User: The target is a response regulator transcription factor from Bacillaceae.

Target sequence: MNSCLSLSRKGEKVENASELHLTERESMILGLLAEGYDNKKIGSYLFLSEHTVRDYVSSLMTKLKAKNRTQVVASAFRLGLLN

Starting nanobody: EVQLVESGGGLVQPGGSLRLSCAASGFTFSDENMYWVRQAPGKGLEWVATILTVRNMIYYVDSVKGRFTISRDNAKKSLYLQMNSLRAEDTAVYYCARKREGAGLDSYDMEYGLYRGQGTLVTVSS

Folding the sequences together gives this model.
């Protein structure tokens, strides 16, 4: 029952406490950042305000321990979150 | 002249599946980012899924990720939404949409920033 084992591991406290775990929205934002879109364009594509996108970028910076959005993208590639 | 016609809605039990289709005309379909949005009874429009022309990048609202799949067929000028593991909260009128030209890059208002069709009703009920 491989699916049950996967679900149990996904729900463990270690995975919930992992700073490398991205929400689905954070992953979408990260993908668009890697394509070079600015916050305004990202917001237009996802029906989010530019302010909301900025908040997601800040969250990504915190999670990836990045000082700016260029480092967010670089760190994401190093960690295998992007291809 | 822009026309979008949704179909494929219906009544389905929780856990069921439906495939929505959208026939597009009046514009160069392959040049446009396309969207699914929905409106539950008594609620405003909610964005559901996006397929961008750039590398066919695809994005979903969190509540449907892993259950819904957006796709397009540019030769048939058609957009699709495969909906699996349906839940009662997925009950809504579903609209195929594209962004209006000249609305500006800042258009977050789905009421005025989109061309959309008449919609197709999806009801998920026991």

All structures and outcomes here are computed predictions, not experimental measurements. What happens on swapping the binder's leucine 52 to lysine?

Model: Leu52 sits in CDR2, with unknown partners because the starting design has no reliable pose. The variant ranks worse. It cannot be placed reliably either, so contacts offer no explanation. The starting design remains the template, the best so far, on which swaps are made.

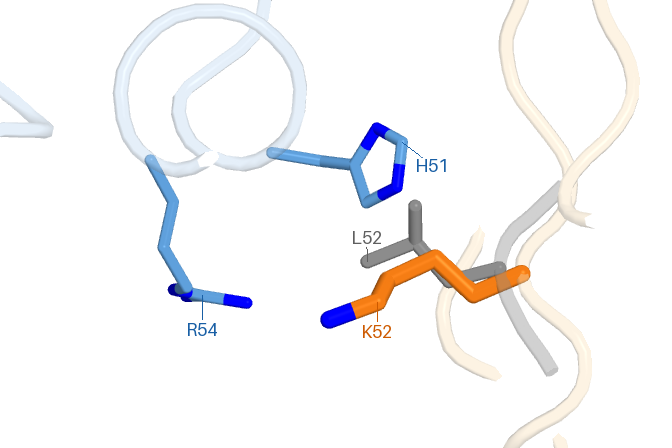
Leucine 52 to lysine near target His51 and Arg54, with the old binder laid onto the new pose (old side chain gray, new orange, target residues blue). Dashes in these pictures mark polar contacts in a single prediction; the description keeps to bonds found in a majority of the models.

User: What about lysine 99 to arginine?

Model: Lys99, in CDR3, likewise has no assignable partners. This swap is predicted to stabilize the complex, and the design becomes the template. A credible pose emerges, with Arg99 grazing target Ser44. Arginine keeps the charge and offers more hydrogen-bond donors, which may help, though so light a contact explains little.

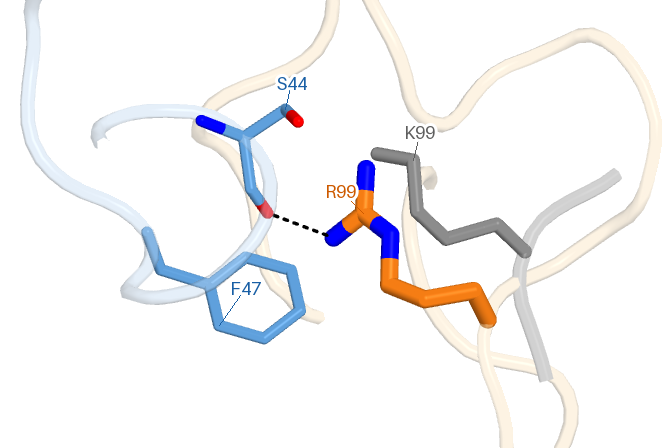
Lysine 99 to arginine, with target Ser44 and Phe47.

User: And arginine 99 to proline?

Model: Arg99 only brushes target Ser44. With proline the design ranks far worse and loses its defined pose, so arginine stays. Proline removes the charge and restricts the backbone, which could distort CDR3.

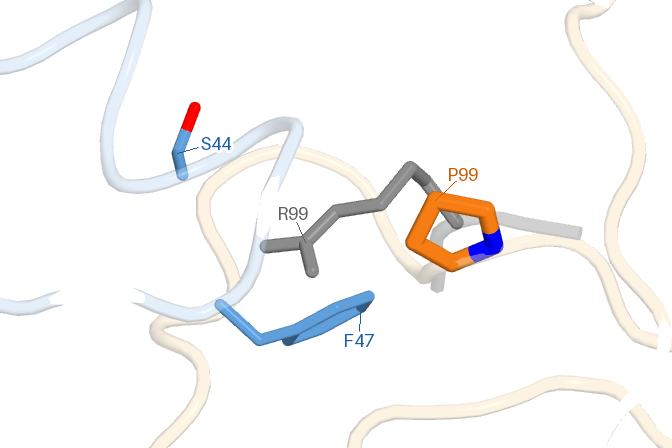
Arginine 99 to proline, laid onto the earlier pose beside target Ser44 and Phe47.

User: How does leucine 114 to phenylalanine fare?

Model: Leu114, in CDR3, rests against target Phe47. The swap is predicted to destabilize the complex and is dropped. No dependable pose remains; perhaps a rigid ring fits less easily here than leucine.

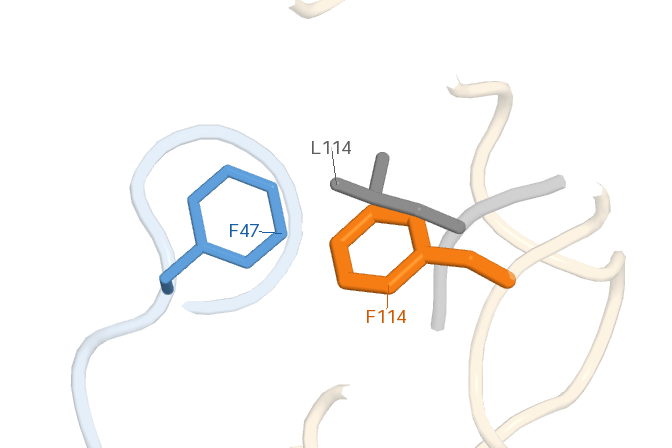
Leucine 114 to phenylalanine, with target Phe47.

User: What about tyrosine 108 to glutamate with methionine 110 to leucine?

Model: In CDR3, Tyr108 lies against target Gly43, Leu48 and Ser49, and Met110 against target Phe47. The design ranks about the same, leaving the template unchanged. Glu108 meets target Phe47 and Leu48 and hydrogen-bonds to the target's Thr52 and Ser49 backbone. Leu110 still touches Phe47, and binder Leu52 gains target Tyr45. The new polar contacts may offset the lost ring.

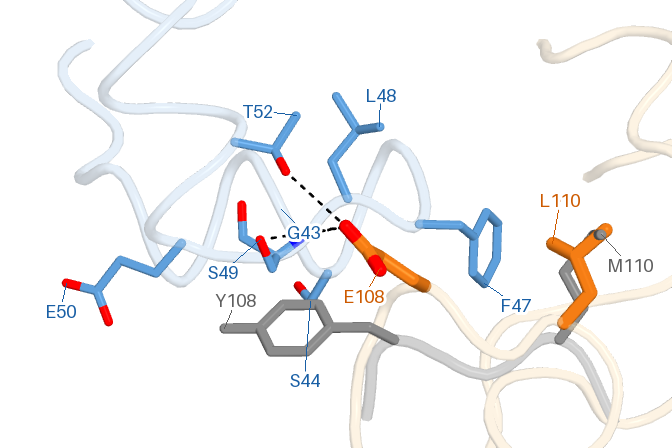
Tyrosine 108 to glutamate and methionine 110 to leucine, with target residues including Phe47, Leu48, Ser49 and Thr52.

User: And tyrosine 59 to leucine?

Model: Tyr59, in CDR2, contacts target Glu24, Ser27 and Met28 along a helix. The ranking hardly moves, and the template keeps tyrosine. Leu59 retains only Met28, and binder Tyr60 loses a backbone hydrogen bond to target Glu24, suggesting that the lost contacts add little in this pose.

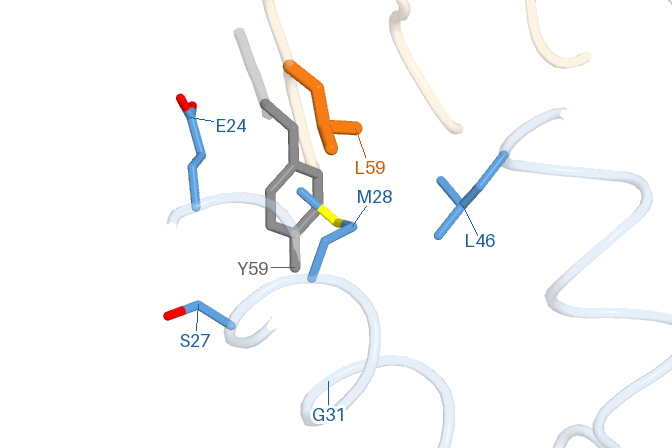
Tyrosine 59 to leucine, with target residues including Glu24, Ser27 and Met28.

User: What does methionine 57 to serine do?

Model: Met57, in CDR2, lies over target Gly31. Serine is predicted to destabilize the complex greatly, leaving no trustworthy pose, so methionine stays. Glycine leaves a hollow on a helix surface, which a long nonpolar side chain can probably fill and a short polar one cannot.

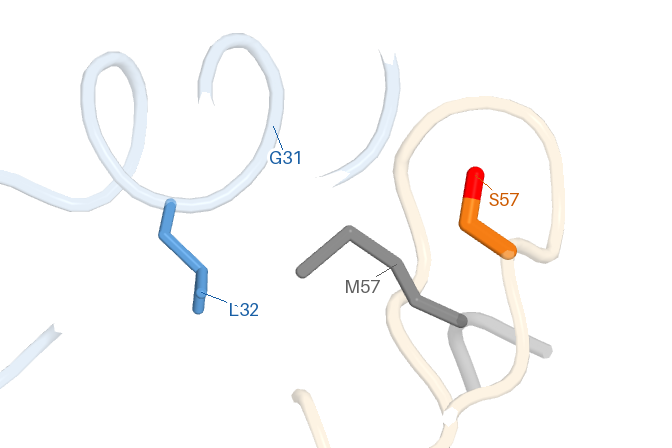
Methionine 57 to serine, with target Gly31 and Leu32.

User: How about arginine 55 to lysine plus leucine 114 to tyrosine?

Model: Arg55, in CDR2, hydrogen-bonds to the backbone of target Asn83, while Leu114 touches target Phe47. The pair ranks worse and is set aside. The pose becomes uncertain. Another ring at 114 echoes the phenylalanine result, but either swap could be responsible.

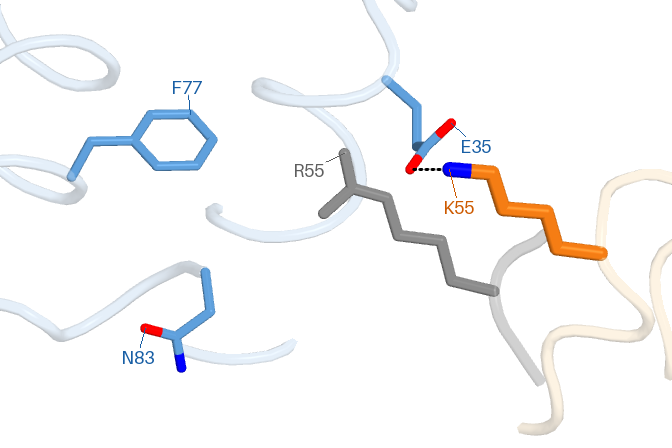
Arginine 55 to lysine, with target Glu35, Phe77 and Asn83.

User: And leucine 52 to valine with glycine 104 to valine?

Model: Leu52 leans on target Leu32; Gly104, in CDR3, has no consistent partner. This design ranks far worse, so the template stands. The binder can no longer be placed with confidence. Valine might be too short at 52 or too restrictive for the loop at 104, and the effects cannot be separated.

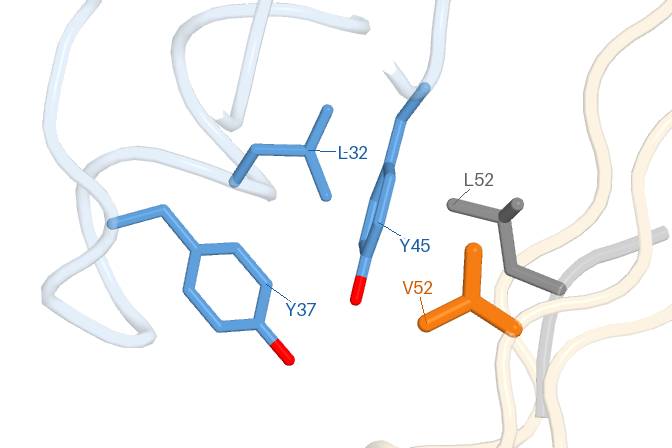
Leucine 52 to valine, with target Leu32, Tyr37 and Tyr45.

User: What about leucine 105 to serine?

Model: Leu105, in CDR3, skims target Lys40, Lys41 and Ser44. The swap is predicted to stabilize the complex greatly, giving a new template. Ser105 has no lasting target contact, but the pose shifts. Binder Trp47 gains target Leu46, while binder Thr50 hydrogen-bonds to the backbone of target Tyr45 and binder Leu52 settles against that residue.

In exchange, binder Tyr35 and Arg55 lose their hydrogen bonds to the target backbone, and binder Val54 leaves target Glu35. Serine plausibly suits these polar surroundings better than a greasy leucine with little to bury against.

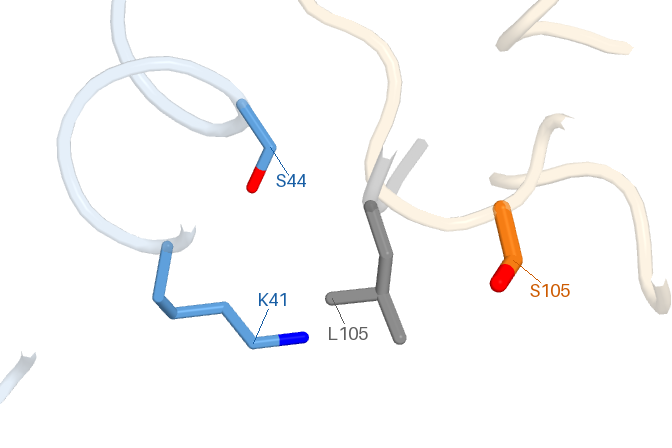
Leucine 105 to serine, with target Lys41 and Ser44.

User: What comes of threonine 50 to isoleucine with leucine 52 to phenylalanine?

Model: Both CDR2 residues engage target Tyr45, Thr50 by a hydrogen bond to its backbone and Leu52 by packing. The combination ranks far worse and is not kept. Ile50 only grazes Tyr45, while Phe52 meets target Leu32, Tyr45 and Leu46.

As the pose shifts, binder Asn33 and Tyr35 gain target Tyr45, and binder Val54 regains target Glu35. However, binder Trp47 and Tyr59 lose target Leu46, and Tyr59 also loses target Leu32. The added bulk may push neighbors out of place, though neither swap is isolated.

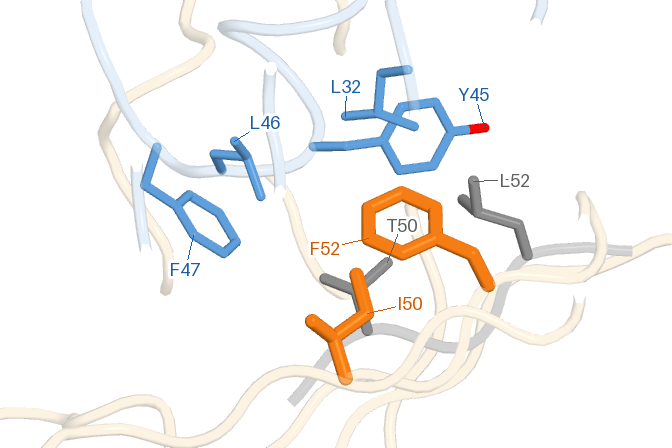
Threonine 50 to isoleucine and leucine 52 to phenylalanine, with target Leu32, Tyr45, Leu46 and Phe47.

User: And threonine 50 to isoleucine with tyrosine 59 to leucine?

Model: Thr50 bonds to the backbone of target Tyr45, and Tyr59 now touches target Met28, Leu32 and Leu46. This pairing ranks better and becomes the template. Ile50 nestles against target Leu46 and Phe47, and Leu59 against target Glu24, Arg25 and Met28. Binder Tyr35 takes over hydrogen bonding to the Tyr45 backbone, while binder Leu52 and Val54 gain target Leu32 and Glu35, respectively.

Binder Trp47 loses target Leu46 and binder Met57 loses target Glu35, but a close approach of like charges, binder Asp62 and target Glu24, also disappears. Nonpolar packing and reduced repulsion may explain the gain, which belongs to the pair. Since Ile50 is tolerated here, Phe52 looks the likelier problem in the previous design.

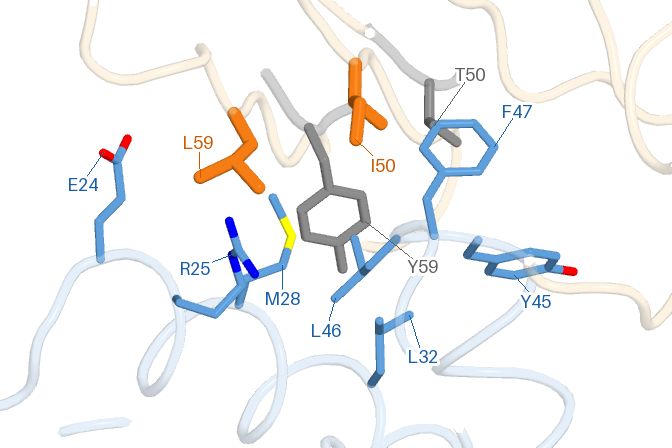
Threonine 50 to isoleucine and tyrosine 59 to leucine, with target residues including Glu24, Arg25, Met28, Leu46 and Phe47.

User: How about methionine 57 to leucine with arginine 99 to histidine?

Model: Met57 spans target Met28, Gly31 and Leu32; Arg99 rests on target Ser44 and hydrogen-bonds to its backbone. Together the swaps are predicted to destabilize the complex severely, and both are dropped. His99 keeps those contacts and adds target Tyr45, but Leu57 reaches only Met28, and binder Ile50 loses target Leu46. Uncovering Gly31 would fit the serine result at 57, although losing arginine's charge may also matter.

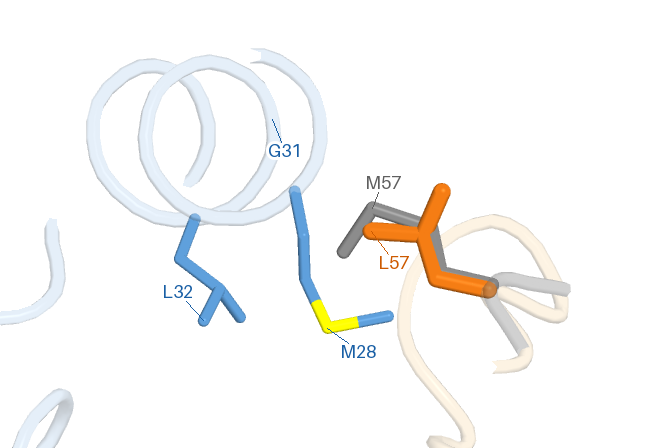
Methionine 57 to leucine, with target Met28, Gly31 and Leu32.

User: What does serine 107 to glutamine do?

Model: Ser107, in CDR3, makes glancing contact with target Ser44. Glutamine ranks worse, so serine stays. Gln107 touches Ser44 just as lightly, leaving the drop unexplained.

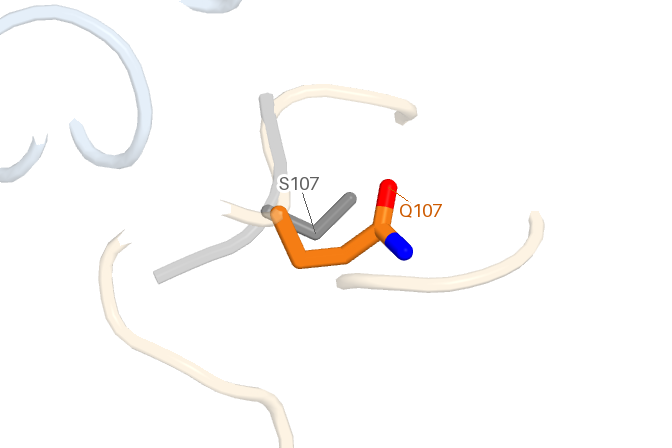
Serine 107 to glutamine, with no target residue close enough to draw.

User: And leucine 52 to tryptophan?

Model: Leu52 sits against target Leu32 and Tyr45. The design ranks far worse, and the template keeps leucine. Trp52 holds both partners and adds target Met28, Tyr37 and Leu46, while binder Ser105 reaches target Lys40. Yet binder Trp47 and Ile50 lose target Phe47, Ile50 loses target Leu46, and binder Asp62 again nears target Glu24. The large ring seems to win contacts at its neighbors' expense.

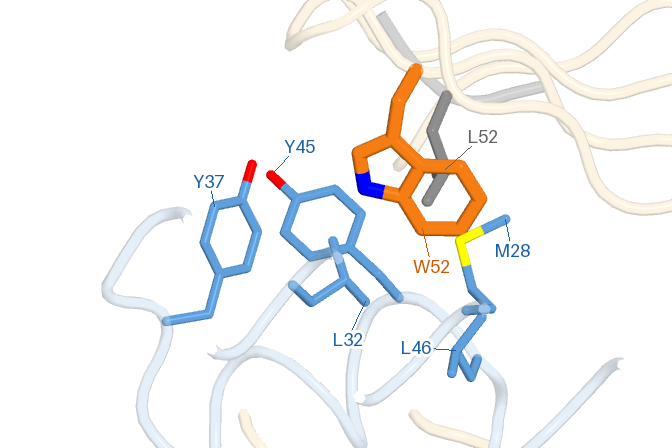
Leucine 52 to tryptophan, with target Met28, Leu32, Tyr37, Tyr45 and Leu46.

User: What about leucine 114 to isoleucine?

Model: Leu114 still lies against target Phe47. Predicted stability is essentially unchanged, and the template stays. Ile114 keeps that contact, while binder Arg99 gains target Tyr45 and binder Val54 loses target Tyr37. This position apparently accepts a similar aliphatic side chain more readily than a ring.

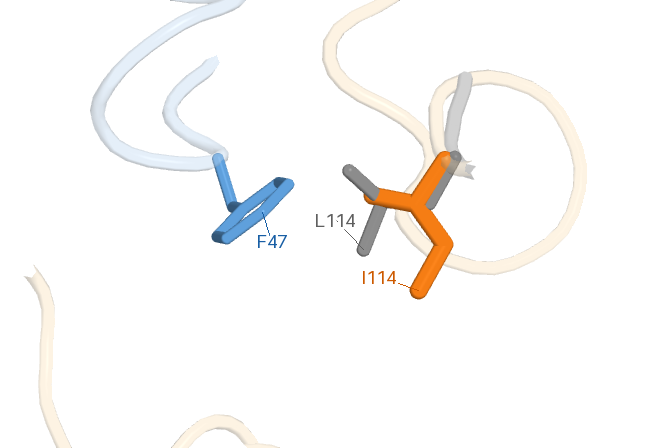
Leucine 114 to isoleucine, with target Phe47.

User: How does serine 107 to asparagine fare?

Model: Ser107 just brushes target Ser44. Asparagine ranks far worse and is not carried forward. Its contact is equally faint, so the interface gives no explanation. Taken with glutamine, it hints that the loop's own shape favors a small residue here.

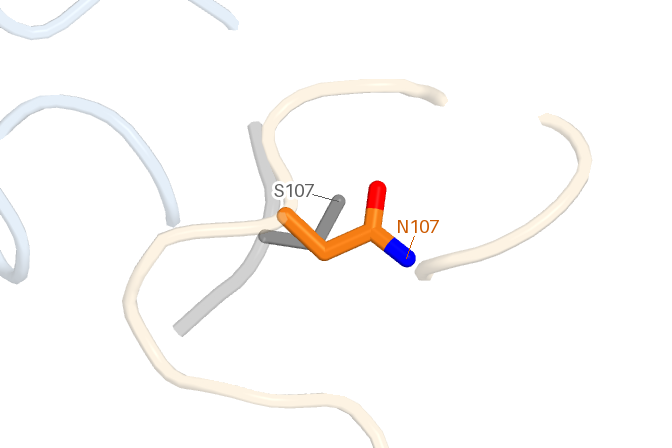
Serine 107 to asparagine, with no target residue close enough to draw.

User: And isoleucine 50 to proline with serine 107 to asparagine?

Model: Ile50 presses against target Leu46 and Phe47, and Ser107 skims target Ser44. The pair is predicted to destabilize the complex greatly, so the template holds. Pro50 merely grazes target Met28, and Asn107 target Phe47. Proline may disturb the strand as well as the packing, but Asn107 alone already ranks far worse, so proline's share is unclear.

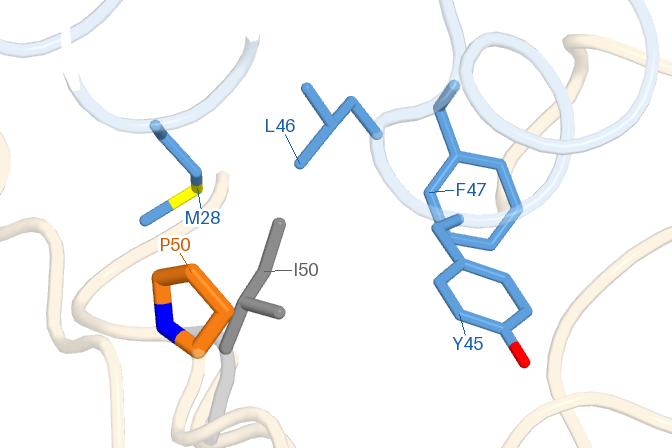
Isoleucine 50 to proline, with target Met28, Tyr45, Leu46 and Phe47.

User: Which design ranks best overall?

Model: The current template, carrying lysine 99 to arginine, leucine 105 to serine, threonine 50 to isoleucine and tyrosine 59 to leucine. It ranks far better than the start, with a confidently predicted interface.

Its sequence: EVQLVESGGGLVQPGGSLRLSCAASGFTFSDENMYWVRQAPGKGLEWVAIILTVRNMILYVDSVKGRFTISRDNAKKSLYLQMNSLRAEDTAVYYCARRREGAGSDSYDMEYGLYRGQGTLVTVSS

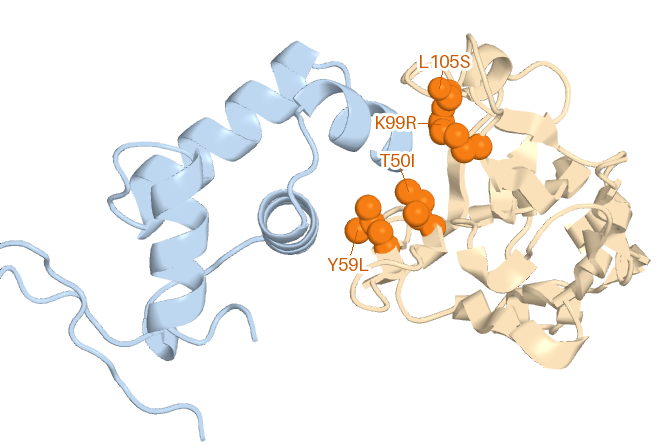
The whole final complex, with the target pale blue, the binder pale orange and side chains that differ from the start as orange spheres.

User: What does this target want from a binder?

Model: The predictions favor well-sized nonpolar side chains on two patches. Along the target helix from Glu24 to Glu35, they favor binder Met57 reaching over Gly31, a medium-sized Leu52 bridging to target Tyr45, and Val54 and Leu59 alongside. Target Phe47 is surrounded by binder Tyr35, Trp47, Ile50, Tyr108, Met110 and Leu114, with isoleucine comparable at 114. Ile50 and Leu59 are favored as a pair.

Polar contacts complete the modelled interface. Binder Tyr35 and Arg99 hydrogen-bond to the target backbone at Tyr45 and Ser44, and binder Arg55 and Lys65 form salt bridges with target Glu35 and Glu24, respectively. Small, polar serine is favored at binder 105 and 107 despite little contact.

In the binder, the predictions disfavor lysine or bulky rings at 52, rings at 114, shorter side chains at 57, proline at 99, leucine at 105 and amides at 107. They also argue against adding contacts at one position at the cost of the packing around target Leu46 and Phe47.